# Side-chain chemistry of an antibody Fv against thioredoxin

This site on bacterial thioredoxin posed a mixed chemical problem. Tryptophan, proline, methionine and leucine formed a nonpolar patch among acidic residues and a lysine, so a binder had to cover a greasy surface while accommodating the charges beside it. All structures and binding effects described here were computed, and none was measured.

Target sequence: MVELTKENFDAEVKESALPVLVDFWGPKCGPCMALLPSVEEMAKEFDGRVKFCSVDVSGNRRVAIANKVMGIPAFLFWKDGAEVARISGGDATLEKIRENVEALLK

Starting Fv: VH: QVQLVQSGAEVKKPGASVKVSCKAFGYNFTDYGIHWVRQAPGQGLEWVGWIDPDSGTTRYAQKFQGRVTMTRDTSISTAYMELSRLRSDDTAVYYCARIKAINDSIMESWGQGTMVTVSS VL: DIQMTQSPSSVSASVGDRVTIACQASQYIRNRLNWYQQRPGKAPQLLIYKASTLQSGVPSRFSGSGSGTDFTLTINSLQPEDFATYYCQQGLDLPLTFGGGTKLEIK

The two are predicted to dock like this:
């Protein structure tokens, strides 16, 4: 997955030719850490079709604020330079993450 | 070239304090975090803490909480680590290390180390 | 806290040998693992970051692999300057923690 900071967010997400999933996470977030191995496997599955990116909010608070991420886990779905969906908290299940990734390909 | 130059060796008695300096050269001091790591003689590496020179925000390992203070003086591009109530098991080489730009947890450039000896 | 278990604690090898050093994290750390080389009497130096990326100026005989909990440093065709102590370090969460070190000695 591509690691995002304020330095590369625009280039990697807004200017991406591919649809983008952005995973907002932190190392002290238990649910985030439980999802990450499966999200990284999904990133391999969709390689070349959907770009998977991550933001460590513990070191990138400004990126989280700029995207109005108030809590984690949060998954933002981008297409053609715009956010088209998001899921967060208890709604951030692997099943719903996959549904939104597949929706980006339509 | 990035360079971190630390203050010289110190010999202290138990109960005293020590303040180690780390002067930065070759980059914009406030753009990069500084870690402090120690190594007792013949032992491995142990993380002491971290400071963001821009904000002055610090984080300390739990075992040093209440005994360590990390500060900086941005006007002279210098970070400091002060350790109080010294005891013999604080005898170690103390290193400062600057982060790599892409990630705060990567210790890219290291000072030469400062030997602190605590003996009665 | 994330514990890092490094093995072996020491290894004897000859110039030209291939050496493999293992590092295991007590929990999932993604690719957030760094490797350092420390020559006797010197400060540590960054070799590899993010599990497999060589630091600028590090010879290509060094390589890193692994993700999750299990990581490996490999040195192909040892040179005299490679006899040092090697440390892994997790970069996922504070406190940052190091493996116990592997001392690489000339046989």

Each step edited the running best, initially the starting Fv. Binder residues carry the label VH or VL and are numbered sequentially along each chain; unlabelled residues belong to the target.

## CDR-L3 at the nonpolar patch

Step 1 changed L to N at position 92 of VL, where leucine rested against the target's W25, P27 and M33. The variant was far less likely to bind, by the model, and was set aside. No reliable bound structure emerged, probably because a polar amide suited this nonpolar surface poorly.

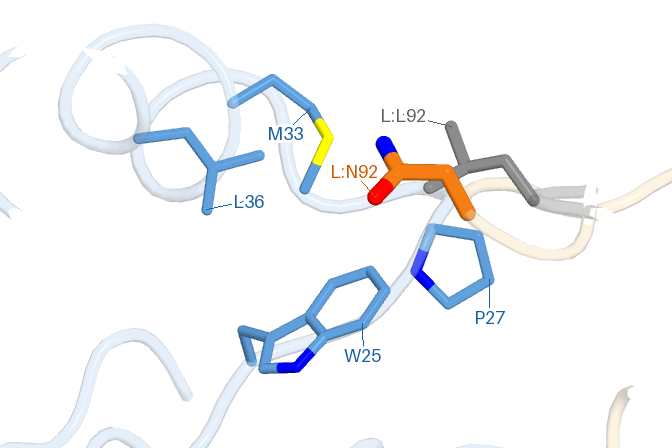
L to N at VL position 92, with the old side chain gray, the new one orange and target W25, P27, M33 and L36 blue. Here and below, any dashes link polar atoms that lie close in one sampled model; a bond that most other predictions lack is treated as absent in the text.

Step 2 changed D to S at position 93 of VL, whose aspartate touched P27 and K28 and formed a salt bridge with the latter. This was expected to reduce affinity sharply, so aspartate stayed. The complex could not be placed with confidence, and the lost charge pair was a likely cause.

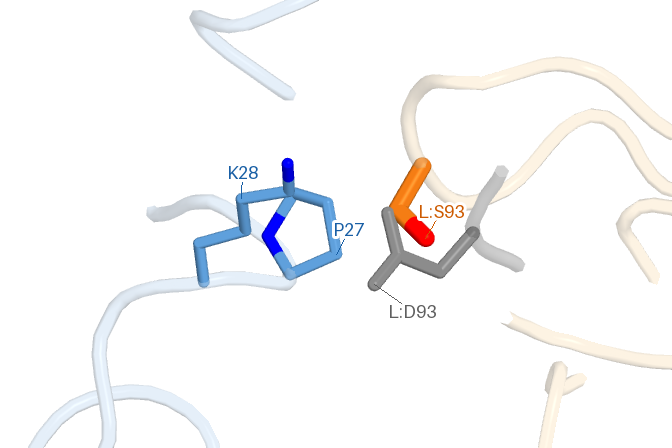
D to S at VL position 93, with target P27 and K28.

## CDR-H3 and CDR-L1

Step 3 changed S to K at position 105 of VH, in CDR-H3, where serine had no lasting contact with the target. The edit was expected to enhance affinity and entered the running best. Lysine formed a salt bridge with D56, while VL R32 let go of D56 and W25. Meanwhile, E3 gained a hydrogen bond from VH N103 and a salt bridge from VL K50. Added positive charge plausibly suited this acidic edge.

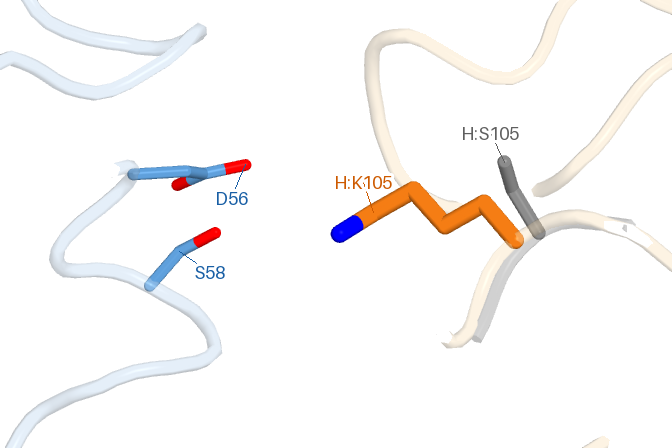
S to K at VH position 105, with target D56 and S58.

Step 4 changed Y to F at position 28 of VL, in CDR-L1, where tyrosine lay against P37. By the model, binding became less likely, and tyrosine was retained. Phenylalanine touched M33 and P37 but lacked the hydroxyl. That may have mattered, since tyrosine had hydrogen-bonded to E40 in the starting design, although that bond was absent from the running best.

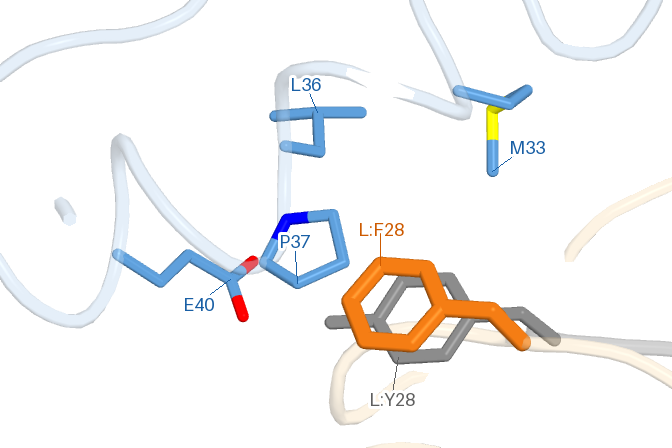
Y to F at VL position 28, with target M33, L36, P37 and E40.

Step 5 changed R to V at position 30 of VL, whose arginine lay along W25 and L36 and paired with E40. Reduced affinity was expected, and the edit was dropped. Valine only grazed M33, L36 and E40; VH K105 lost its bridge to D56, though VL R32 regained W25. A short, neutral side chain probably could not replace arginine's reach and charge.

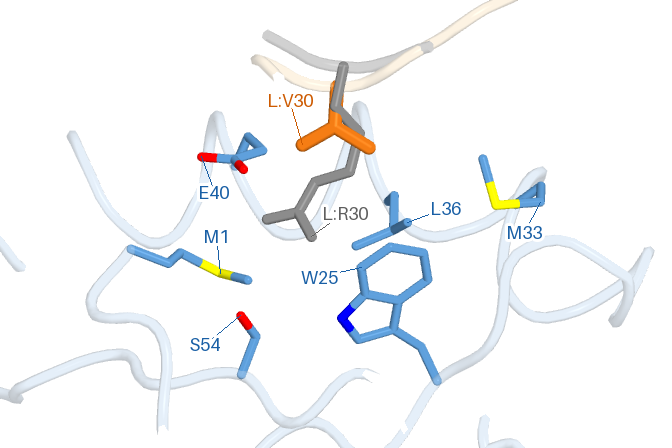
R to V at VL position 30, with target M1, W25, M33, L36, E40 and S54.

Step 6 changed M to L at position 107 of VH, a CDR-H3 residue without persistent target contact. This variant was more likely to bind, by the model, and became the running best. Leucine made no stable contact either. VH N103 moved its hydrogen bond from E3 to the backbone of G59, and VH K105 lost its bridge to D56. The loop may have settled differently, but the contacts did not explain the gain.

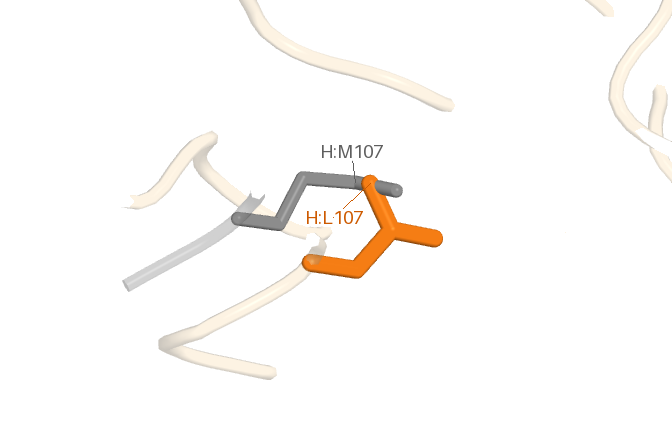
M to L at VH position 107, with no target residue near enough to draw.

## The face formed by CDR-L1 and CDR-L3

Step 7 changed R to D at position 32 of VL, which held a salt bridge to E3. The charge reversal was expected to reduce affinity and was not kept. Aspartate sat close to E3 and probably repelled it. VL R30 also lost a hydrogen bond to S54, and VL L92 lost contact with M33.

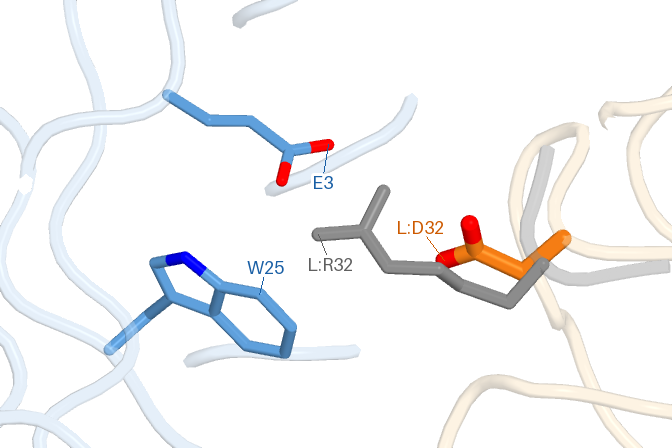
R to D at VL position 32, with target E3 and W25.

Step 8 changed Y to W at position 28 of VL, where tyrosine now touched P37 and hydrogen-bonded to E40. A large reduction in affinity was expected, leaving the running best unchanged. Tryptophan spread across M33, L36, P37 and E40 without that hydrogen bond. Broader contact apparently could not make up for tyrosine's fit and polar tip.

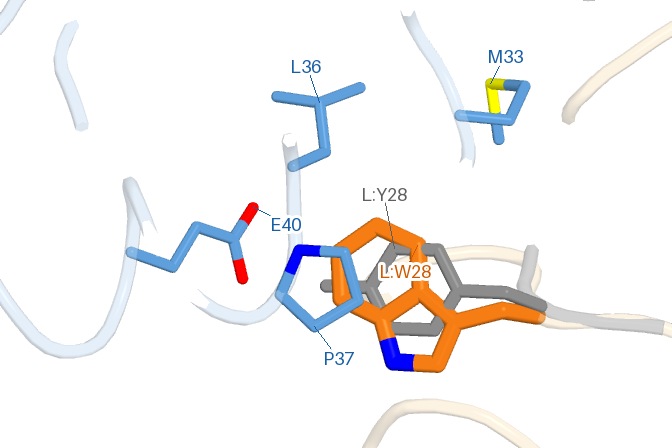
Y to W at VL position 28, with target M33, L36, P37 and E40.

Step 9 combined R to Y at position 32 and L to K at position 92, both in VL. Arginine had paired with E3, and leucine had covered W25, P27 and M33. The model made binding far less likely, and both edits were discarded. No dependable complex was predicted. A lost salt bridge or a charge on the nonpolar patch could each have been responsible.

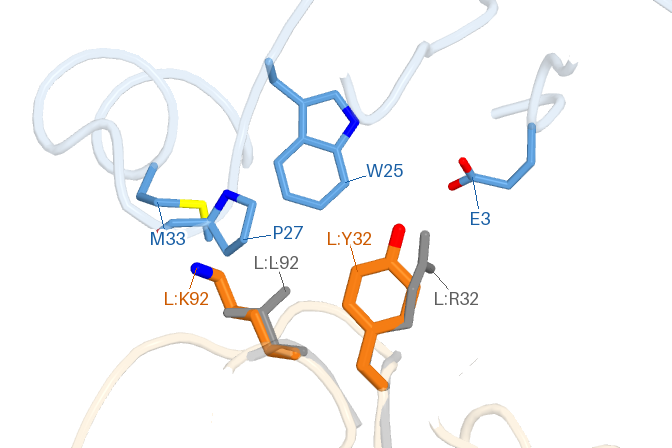
R to Y at VL position 32 and L to K at VL position 92, overlaid on the earlier design's pose, with target E3, W25, P27 and M33.

Step 10 paired L to V at position 92 with D to L at position 93 in VL. The old leucine touched W25, P27 and M33, while the aspartate touched P27 and bridged to K28. Together the edits were expected to reduce affinity greatly, and neither was kept. The binding orientation became uncertain, perhaps through shorter nonpolar reach, the missing negative charge or both.

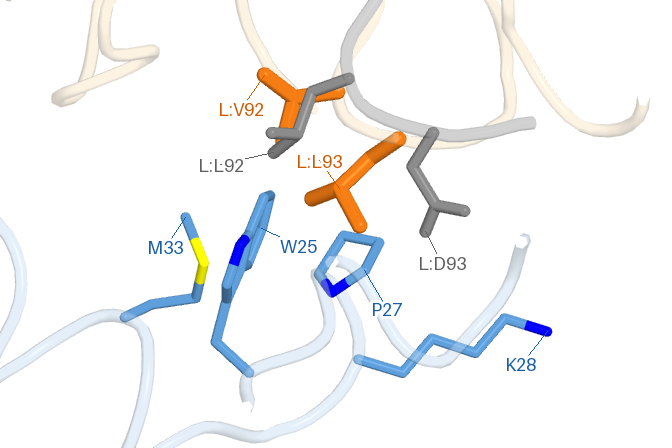
L to V at VL position 92 and D to L at VL position 93, with target W25, P27, K28 and M33.

Step 11 changed Y to M at position 28 of VL, replacing the residue that engaged P37 and E40. Binding was much less likely, by the model, so tyrosine remained. The prediction gave no trustworthy arrangement, possibly because flexible methionine offered neither ring nor hydroxyl.

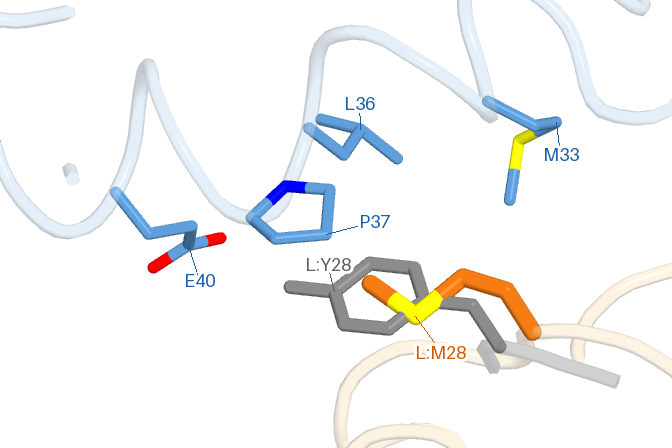
Y to M at VL position 28, with target M33, L36, P37 and E40.

Step 12 joined Y to L at position 28 with L to P at position 92 in VL. Tyrosine had met P37 and E40, and leucine had met W25, P27 and M33. Expected affinity fell steeply, and the pair was dropped. No convincing complex emerged. Leucine lacked tyrosine's hydroxyl and proline may have distorted CDR-L3, but their effects could not be separated.

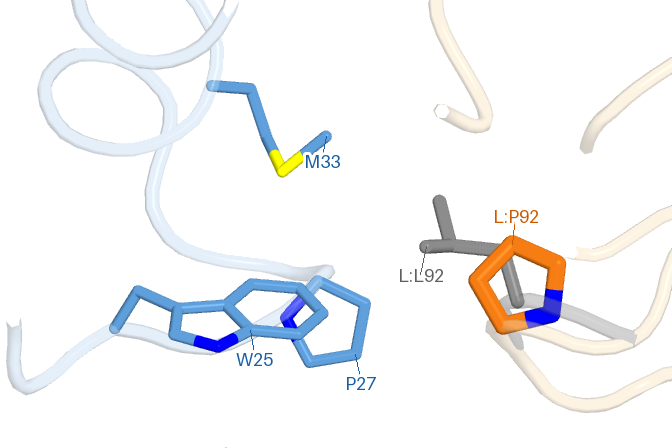
L to P at VL position 92, overlaid on the earlier design's pose, with target W25, P27 and M33.

Step 13 changed R to S at position 32 and D to E at position 93 in VL. Arginine had bridged to E3, while aspartate had touched P27 and bridged to K28. The variant was far less likely to bind, by the model, and was set aside. Glutamate preserved the P27 contact and K28 bridge, but serine made no lasting contact. VL R30 lost its bond to S54, and VL L92 lost M33. Leaving E3 without arginine plausibly contributed, though the longer glutamate may also have been costly.

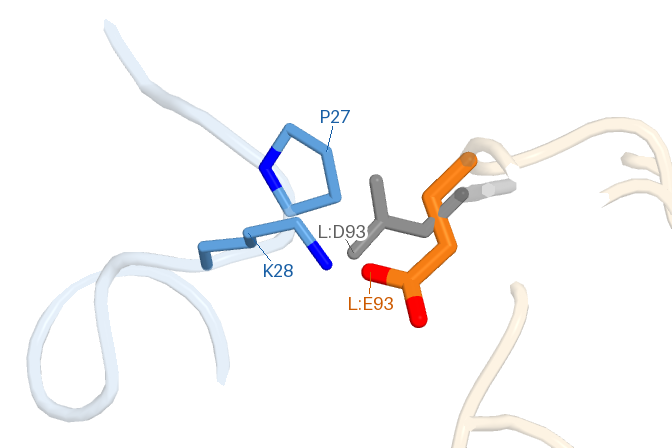
D to E at VL position 93, with target P27 and K28.

## CDR-H1, CDR-H2 and the charges of CDR-L1

Step 14 changed N to T at position 28 of VH, in CDR-H1, where asparagine had no stable target contact. Affinity was expected to stay about the same, and the running best stood. Threonine likewise found no partner, which probably explained the indifference.

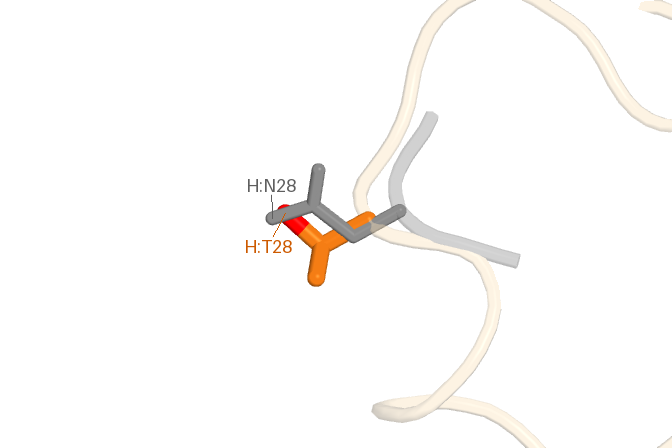
N to T at VH position 28, with no target residue near enough to draw.

Step 15 changed R to K at position 30 of VL, where arginine touched W25 and L36, bridged to E40 and hydrogen-bonded to S54. The edit was expected to reduce affinity severely and was not carried forward. The model could not settle on a bound structure. Charge alone seemed insufficient, perhaps because arginine's flat guanidinium group can both pack and donate hydrogen bonds in several directions.

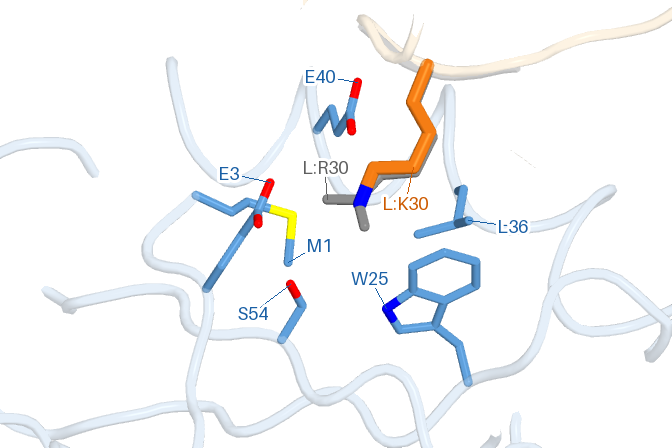
R to K at VL position 30, with target M1, E3, W25, L36, E40 and S54.

Step 16 combined T to E at position 57 of VH, in CDR-H2, with R to K at position 32 of VL. Threonine had no persistent target contact, and arginine paired with E3. The combination was expected to enhance affinity and became the running best. Lysine kept the E3 salt bridge, while glutamate made no steady contact. These contacts did not explain the gain, and neither edit could be credited alone.

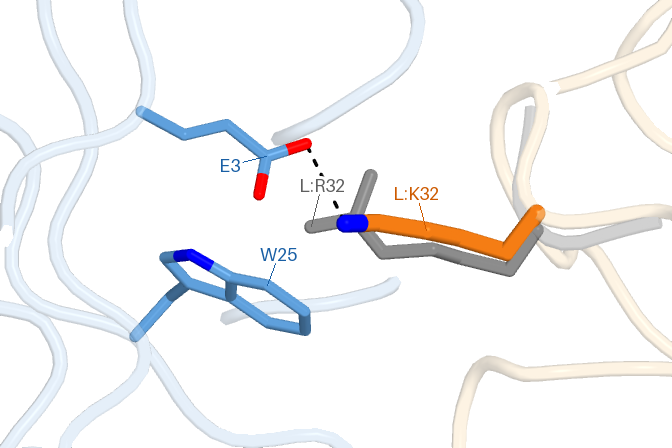
R to K at VL position 32, with target E3 and W25.

## The whole interface

The best design overall came from step 16 and differed from the start in carrying VH E57, VH K105, VH L107 and VL K32. By the model, it was far more likely to bind than the starting Fv, and its interface was predicted with confidence.

Best Fv: VH: QVQLVQSGAEVKKPGASVKVSCKAFGYNFTDYGIHWVRQAPGQGLEWVGWIDPDSGETRYAQKFQGRVTMTRDTSISTAYMELSRLRSDDTAVYYCARIKAINDKILESWGQGTMVTVSS VL: DIQMTQSPSSVSASVGDRVTIACQASQYIRNKLNWYQQRPGKAPQLLIYKASTLQSGVPSRFSGSGSGTDFTLTINSLQPEDFATYYCQQGLDLPLTFGGGTKLEIK

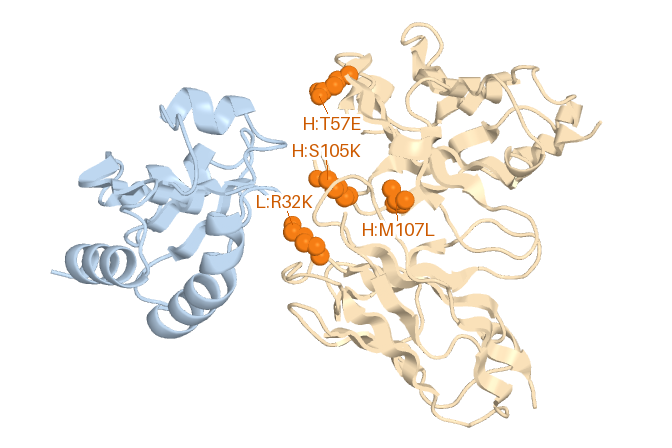
The whole final complex, with the target pale blue, the binder pale orange and side chains that differ from the start as orange spheres.

The predictions favored an interface carried by VL, with a nonpolar center and matched charges around it. In CDR-L3, that meant VL L92 against W25, P27 and M33, and acidic VL D93 paired with K28, which also hydrogen-bonded to the backbone of VL L94. In CDR-L1, it meant the ring and hydroxyl of VL Y28 for P37 and E40, and VL R30 spanning W25, L36, E40 and S54. VL position 32 did best with a positive side chain facing E3.

The predictions also favored VH K105 and VH L107, along with VH E57 when accompanied by VL K32, although none of these VH residues held a steady target contact in the final complex. They argued against polar or charged residues at VL 92, loss of the acid at VL 93 and an acid at VL 32. Even close substitutes, such as phenylalanine or tryptophan at VL 28 and lysine at VL 30, were expected to reduce affinity.